Engineer: The site on this Plectrovirus-related protein from Spiroplasma mixes oily helix surfaces with charged side chains and loop backbone. How does a 68-residue minibinder cover the oily parts while giving the polar groups partners?

The target is: MDINNIINGENFFNKTYEDLNRYVVGEIAYRLEKWDDLIFQNYQKYDKFKHYRLKEIRTKTLITLKSKITFRRRRYYKINPITGKEKYIFILDKFLGIKKWQRLGNDVKERILLFLSDDKK

The starting binder is: SEEERQFIRKLKTEMQDFLAILRAIRAAVQAAVASGALDKDHPYDFSTLDALSFMIDMFEKLIPKMPN

A model of the two together, with the target as the first chain:
């Protein structure tokens, strides 16, 4: 899609909307993934995060009222030295303030166990 | 540590630059809607203005909390 189609085309509006949305959502996802790469290169400099290790790359979808923003970022783990259980985080999500309760599976189970154990930091 | 602060400043600067870009894109889309070149109520599953506004709002709340 080129800019002239956007300017001139009554019959181009459906393609124009789709291409514009794809471009904007894609650019957002690209930037988020780039910042996740920066975090990966630097996270061990933080005492809070330095004991975490890379587990995998996971897809996240931010669902808004009328849109979806899908991107990939790294999941990290550490092992609780007392219980031997793994704790998982997404460091990018913590920097962005994204709440994990939107994902109920294993994260919910981990939070319940931590809450019941009455662990102190 | 100074290394932690340097990384956060770099990340903050990157976010500030992108926020400016998002605001510019939103303004251009809003102008196109006002001129009649785009219809903000177009029946796509995703709204470009909604995605832009969501990300702009998130960065506007986050960036002031980040250290310089």
């Amino acid at each position: 899609m080129d800019i002239n189609n956007i300017i001139n085309g009554e019959n181009f509006f459906n393609k124009t909307y789709e291409d514009l949305n794809r471009y904007v959502v894609g650019e957002i996802a690209y930037r988020l993934e780039k910042w996740d790469d920066l975090i990966f290169q630097n996270y061990q400099k933080y005492d809070k995060f330095k004991h975490y290790r890379l587990k995998e790359i996971r897809t996240k979808t931010l669902i808004t009222l009328k849109s979806k923003i899908t991107f990939r970022r790294r999941r990290y783990y550490k092992i609780n030295p007392i219980t031997g259980k793994e704790k998982y985080i997404f460091i990018l999500d913590k920097f962005l303030g994204i709440k994990k309760w939107q994902r109920l599976g294993n994260d919910v189970k981990e939070r319940i166990l931590l809450f019941l154990s009455d662990d102190k930091k | 540590s100074e290394e932690e602060r340097q990384f956060i400043r770099k990340l903050k600067t990157e976010m500030q630059d992108f926020l400016a870009i998002l605001r510019a894109i939103r303004a251009a889309v809003q102008a196109a809607v006002a001129s009649g070149a785009l219809d903000k109520d177009h029946p796509y599953d995703f709204s470009t203005l909604d995605a832009l506004s969501f990300m702009i709002d998130m960065f506007e709340k986050l960036i002031p909390k980040m250290p310089n």

Analyst: It uses two helices and the loop between them. All structures and outcomes here are computed predictions, and none is a measurement.

Engineer: The first trial is F18L, in the binder's helix 1. What happens?

Analyst: It is predicted to destabilize the complex. F18 lies against the target's E27, I28, R31 and W35, while leucine reaches only R31 and W35. The broad ring probably covers this patch better, so F18 stays.

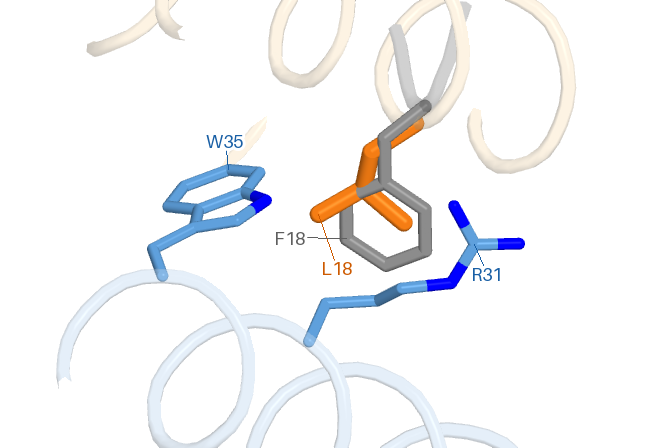
F18L beside target R31 and W35, with the old side chain gray, the new one orange and target residues blue. In every panel, a dashed line is a polar contact in that particular model; the text goes by what most predictions agree on, which may be fewer bonds.

Engineer: What about I21E, on the same helix?

Analyst: The modelled interaction gets much stronger. Isoleucine only grazes the target's R31, whereas glutamate forms a salt bridge with it. Charge pairing is a plausible reason, though contacts also shift elsewhere, with binder V29 meeting target L20. This becomes the working design.

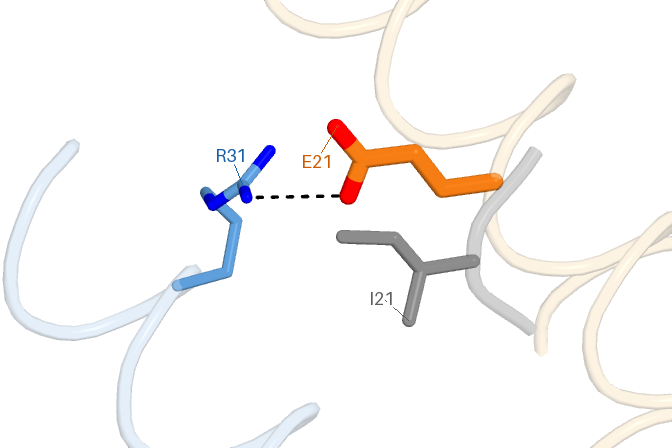
I21E beside target R31.

Engineer: And M15Y and F18Y in helix 1, with S47Y in helix 2?

Analyst: That variant comes out far behind in the prediction. M15 and F18 both rest on the target's W35, and S47 hydrogen-bonds to its N21. Three tyrosines may be too bulky, but the variant cannot be placed reliably, so contacts offer no explanation.

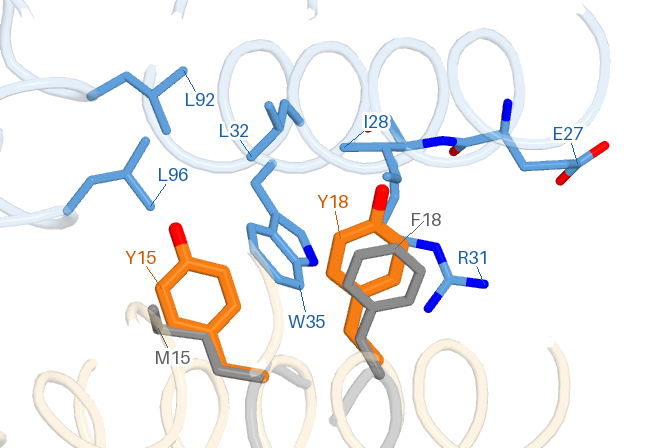
M15Y and F18Y overlaid on the earlier pose, near target I28, R31 and W35.

Engineer: How does M55F fare, in helix 2?

Analyst: The modelled interaction gets weaker. Methionine nestles among the target's I28, L32 and I69. Phenylalanine gives up L32 and reaches target L62 and W101, while binder F54 loses its contact with that L62. A flexible chain seems to fit here better than a rigid ring.

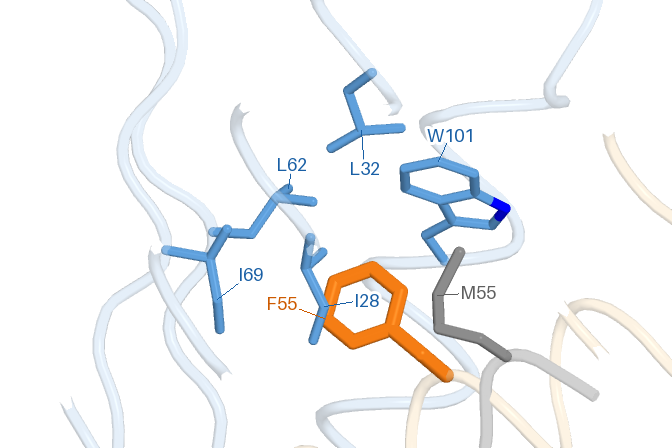
M55F among target I28, L32, L62, I69 and W101.

Engineer: What does E4N do, early in helix 1?

Analyst: It is predicted to destabilize the complex greatly. Glutamate sits against the target's Y46, near the like charge of its D47. Asparagine keeps Y46, removes that repulsion and hydrogen-bonds to the backbone of target K45. These contacts look favorable and do not explain the loss. E4 stays.

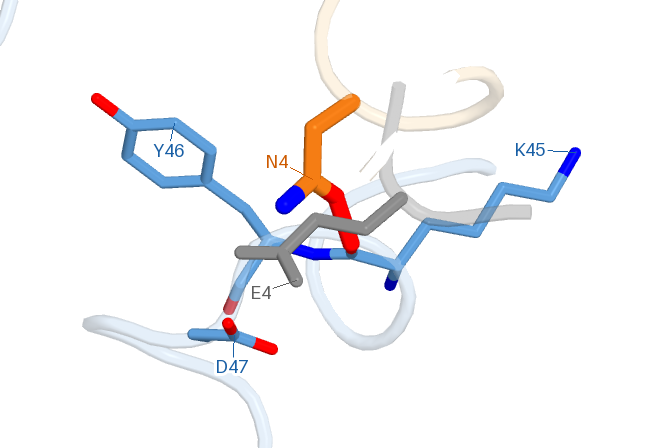
E4N beside target K45, Y46 and D47.

Engineer: Suppose E4G comes with G36M in the loop and D50E in helix 2?

Analyst: The set comes out behind in the prediction. Glycine all but loses the target's Y46, while M36 gains its F13 and Y17. E50 keeps aspartate's hydrogen bonds to target T64 and the L65 and K66 backbone, but no longer leans on K66. Glycine may also loosen the helix, though no single swap can be blamed.

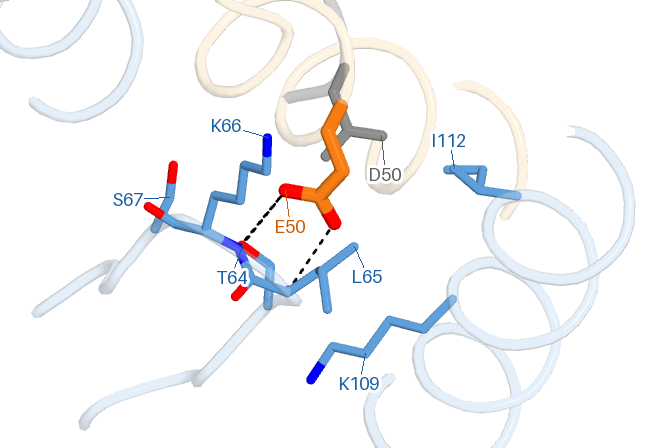
D50E beside target T64, L65, K66 and S67.

Engineer: How about E14S and E21I in helix 1, plus Y44F in helix 2?

Analyst: Together they weaken the modelled interaction. Position 14 stays on the target's W35 and adds a hydrogen bond to it, position 44 stays on target Y17, and position 21 loses its salt bridge to R31. The bridge is a suspect, but this trial does not isolate it. The working design still carries only I21E.

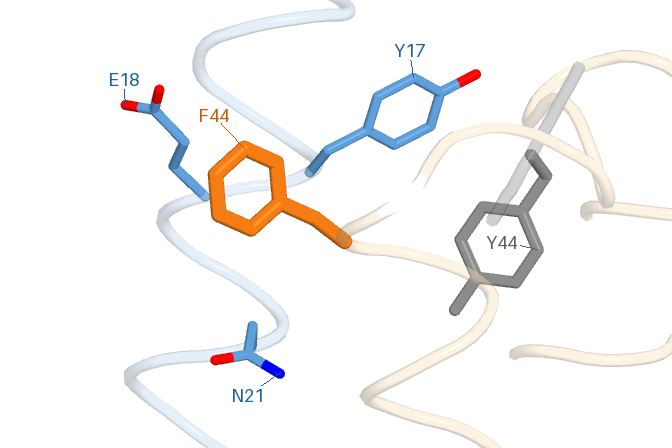
Y44F beside target Y17, E18 and N21.

Engineer: What comes of L62N, late in the binder's helix 2?

Analyst: It is predicted to stabilize the complex. Leucine touches the target's F95 and L96. Asparagine keeps L96 and hydrogen-bonds to its backbone, while binder M58 settles onto target L96 and I98. Where a target helix ends, backbone groups often lack partners, which may be why an amide suits this spot. The swap is carried forward.

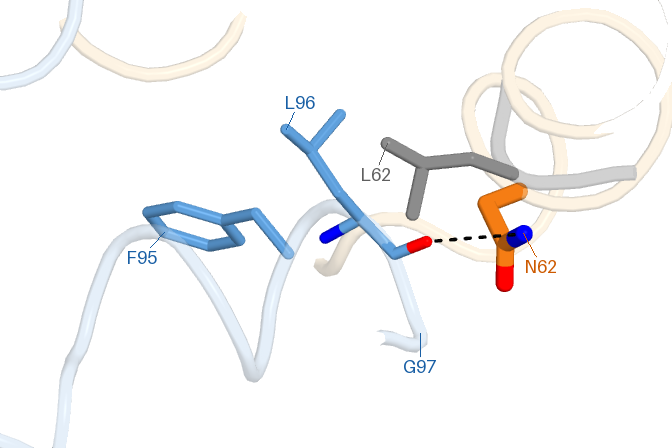
L62N beside target F95, L96 and G97.

Engineer: And S1N at the binder's tip, with D45T and F59L in helix 2?

Analyst: This combination comes out ahead in the prediction. Position 1 only brushes the target's K45 either way, and threonine makes less contact with target Y17 than aspartate does. F59 spans the target's L32, W35 and L96, whereas leucine keeps just W35. Elsewhere, binder H42 gains a hydrogen bond to target N14. The contacts single out no cause, and all three swaps join the working design.

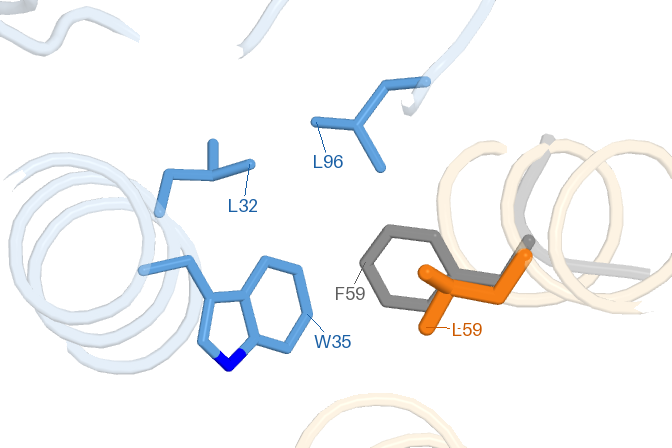
F59L beside target L32, W35 and L96.

Engineer: What about the neighboring swap, M58F?

Analyst: The complex is predicted to be less stable. Both side chains lie on the target's L96 and I98, but with the ring present, binder M55 loses target I69. The stiffer residue may disturb nearby packing, so M58 remains.

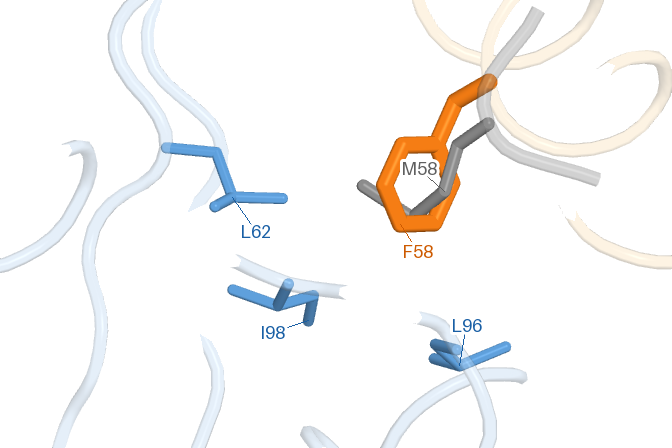
M58F beside target L62, L96 and I98.

Engineer: How does L38F do, in the binder's loop?

Analyst: It comes out about level in the prediction. Leucine touches the target's Y17, and phenylalanine adds its F12 and L20. The wider contact brings no clear benefit, and leucine stays.

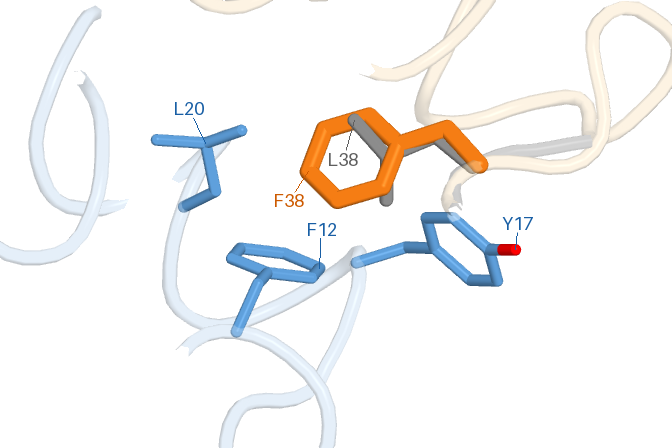
L38F beside target F12, Y17 and L20.

Engineer: What happens with E21I on its own?

Analyst: The modelled interaction is about unchanged. Isoleucine gives up the salt bridge to the target's R31 and finds no lasting contact. However, glutamate in this design also sits near the target's E27, so attraction and repulsion may roughly cancel. Its large earlier advantage seems to depend on the surrounding design. E21 is kept.

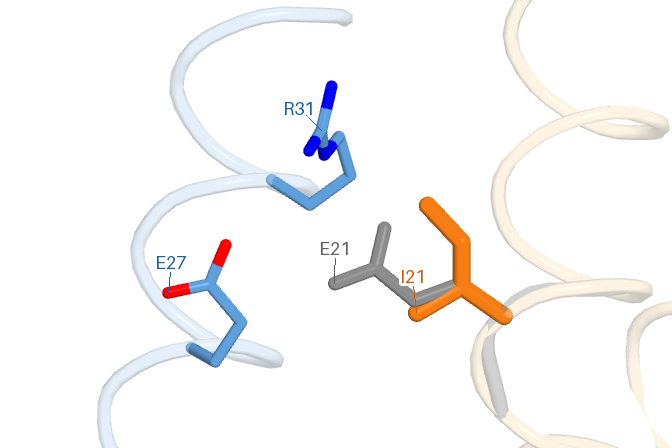
E21I beside target E27 and R31.

Engineer: And I8M, in helix 1?

Analyst: Predicted stability hardly moves. Either side chain lies against the target's Y46 and F95, suggesting that these rings accept a branched or an unbranched nonpolar partner. I8 stays.

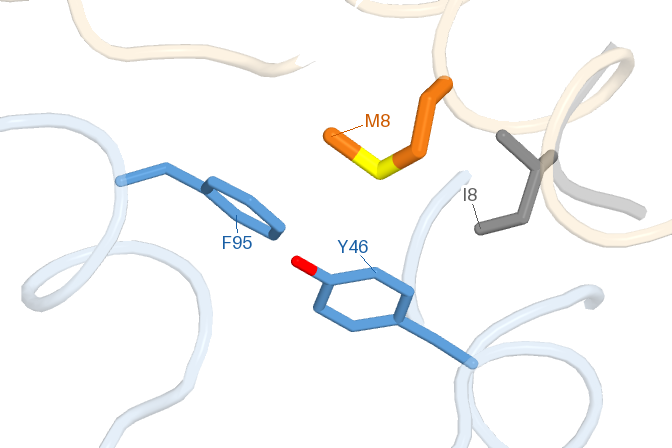
I8M beside target Y46 and F95.

Engineer: What does T45M do, early in helix 2?

Analyst: The prediction is roughly a tie. Methionine rests on the target's Y17, which threonine only skims. The binder's L38 and Y44 already meet that ring, so another partner may add little. T45 remains.

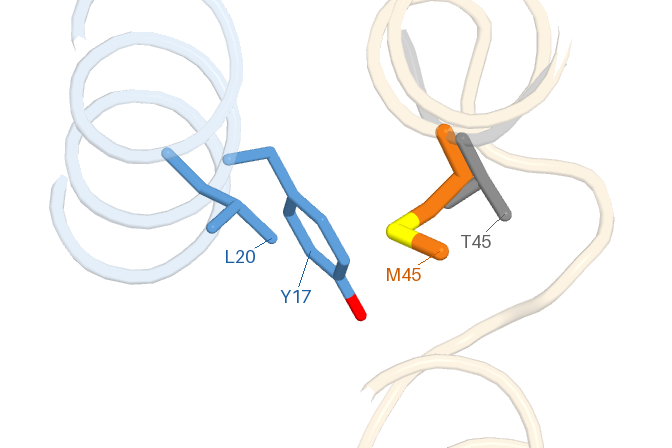
T45M beside target Y17 and L20.

Engineer: How about L52R, further along that helix?

Analyst: It comes out neither ahead nor behind in the prediction. Arginine keeps leucine's contact with the target's V24, presumably through its hydrocarbon stem. The binder's loop loses hydrogen bonds to target Y17 and N14, while D50 gains one to target S67. Those shifts may offset each other, and L52 stays.

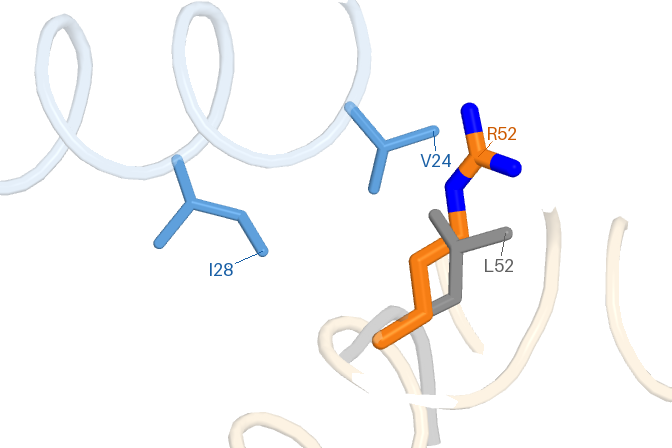
L52R beside target V24 and I28.

Engineer: What comes of Y44L, at the start of helix 2?

Analyst: The modelled interaction holds about steady. Leucine meets the target's Y17, E18 and N21 just as tyrosine does, so the aromatic ring appears dispensable. The working design keeps Y44.

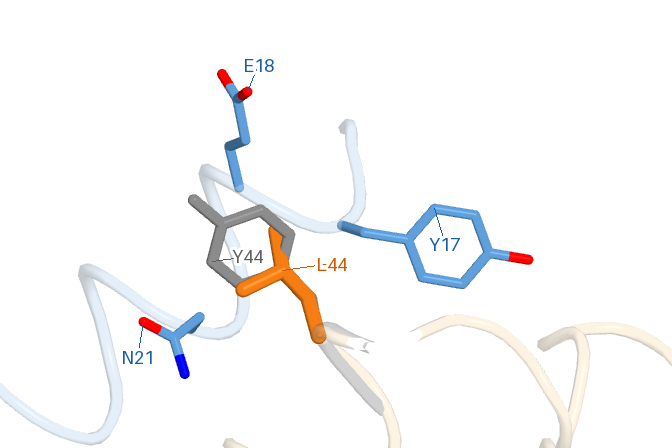
Y44L beside target Y17, E18 and N21.

Engineer: And E3W, early in helix 1?

Analyst: It leaves predicted stability much the same. Both residues lie against the target's K45 despite their different size and charge, which suggests a tolerant edge position. The swap is not adopted.

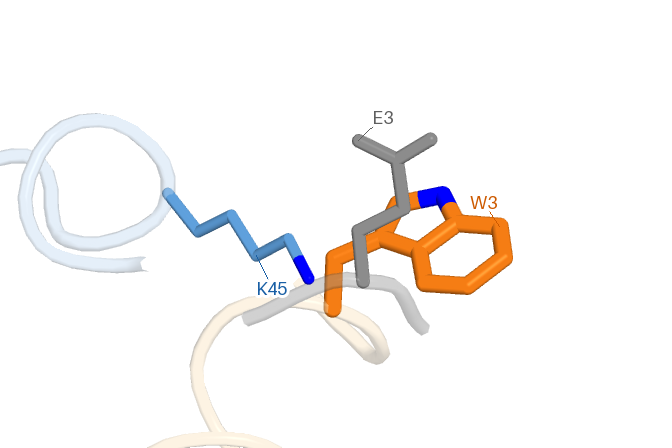
E3W beside target K45.

Engineer: Which design is best overall?

Analyst: The one carrying S1N, I21E, D45T, F59L and L62N. It comes out far ahead of the start in the prediction, with a confidently modelled interface.

Its sequence is: NEEERQFIRKLKTEMQDFLAELRAIRAAVQAAVASGALDKDHPYTFSTLDALSFMIDMLEKNIPKMPN

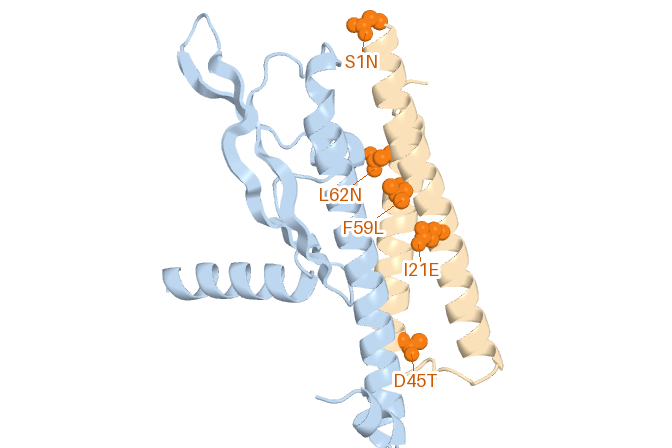
The final complex, with the target pale blue, the binder pale orange and side chains that differ from the start as orange spheres.

Engineer: So what does this target want from a binder?

Analyst: The predictions favor a nonpolar core with well-placed polar partners around it. On helix 1, F7, I8, L11, M15 and F18 cover the target surface around W35, Y46 and F95, and position 18 prefers phenylalanine to leucine. On helix 2, flexible methionines at 55 and 58 suit the target's I28, I69, L96 and I98.

Among polar residues, the predictions favor asparagine at binder position 62, facing the backbone of target L96, and glutamate at 4, for unclear reasons. Glutamate at 21 pairs with target R31, though its benefit depends on context. The binder's S47, T48 and D50 supply hydrogen bonds to target N21 and the loop from T64 to S67, but none is tested alone. Likewise, N1, T45 and L59 are supported only as a group.

Binder positions 3, 8, 38, 44, 45 and 52 each tolerate the single swap tried there. The predictions argue against phenylalanine at 55 or 58, asparagine at 4, and tyrosines at 15, 18 and 47 together, and they do not reward extra contact for its own sake.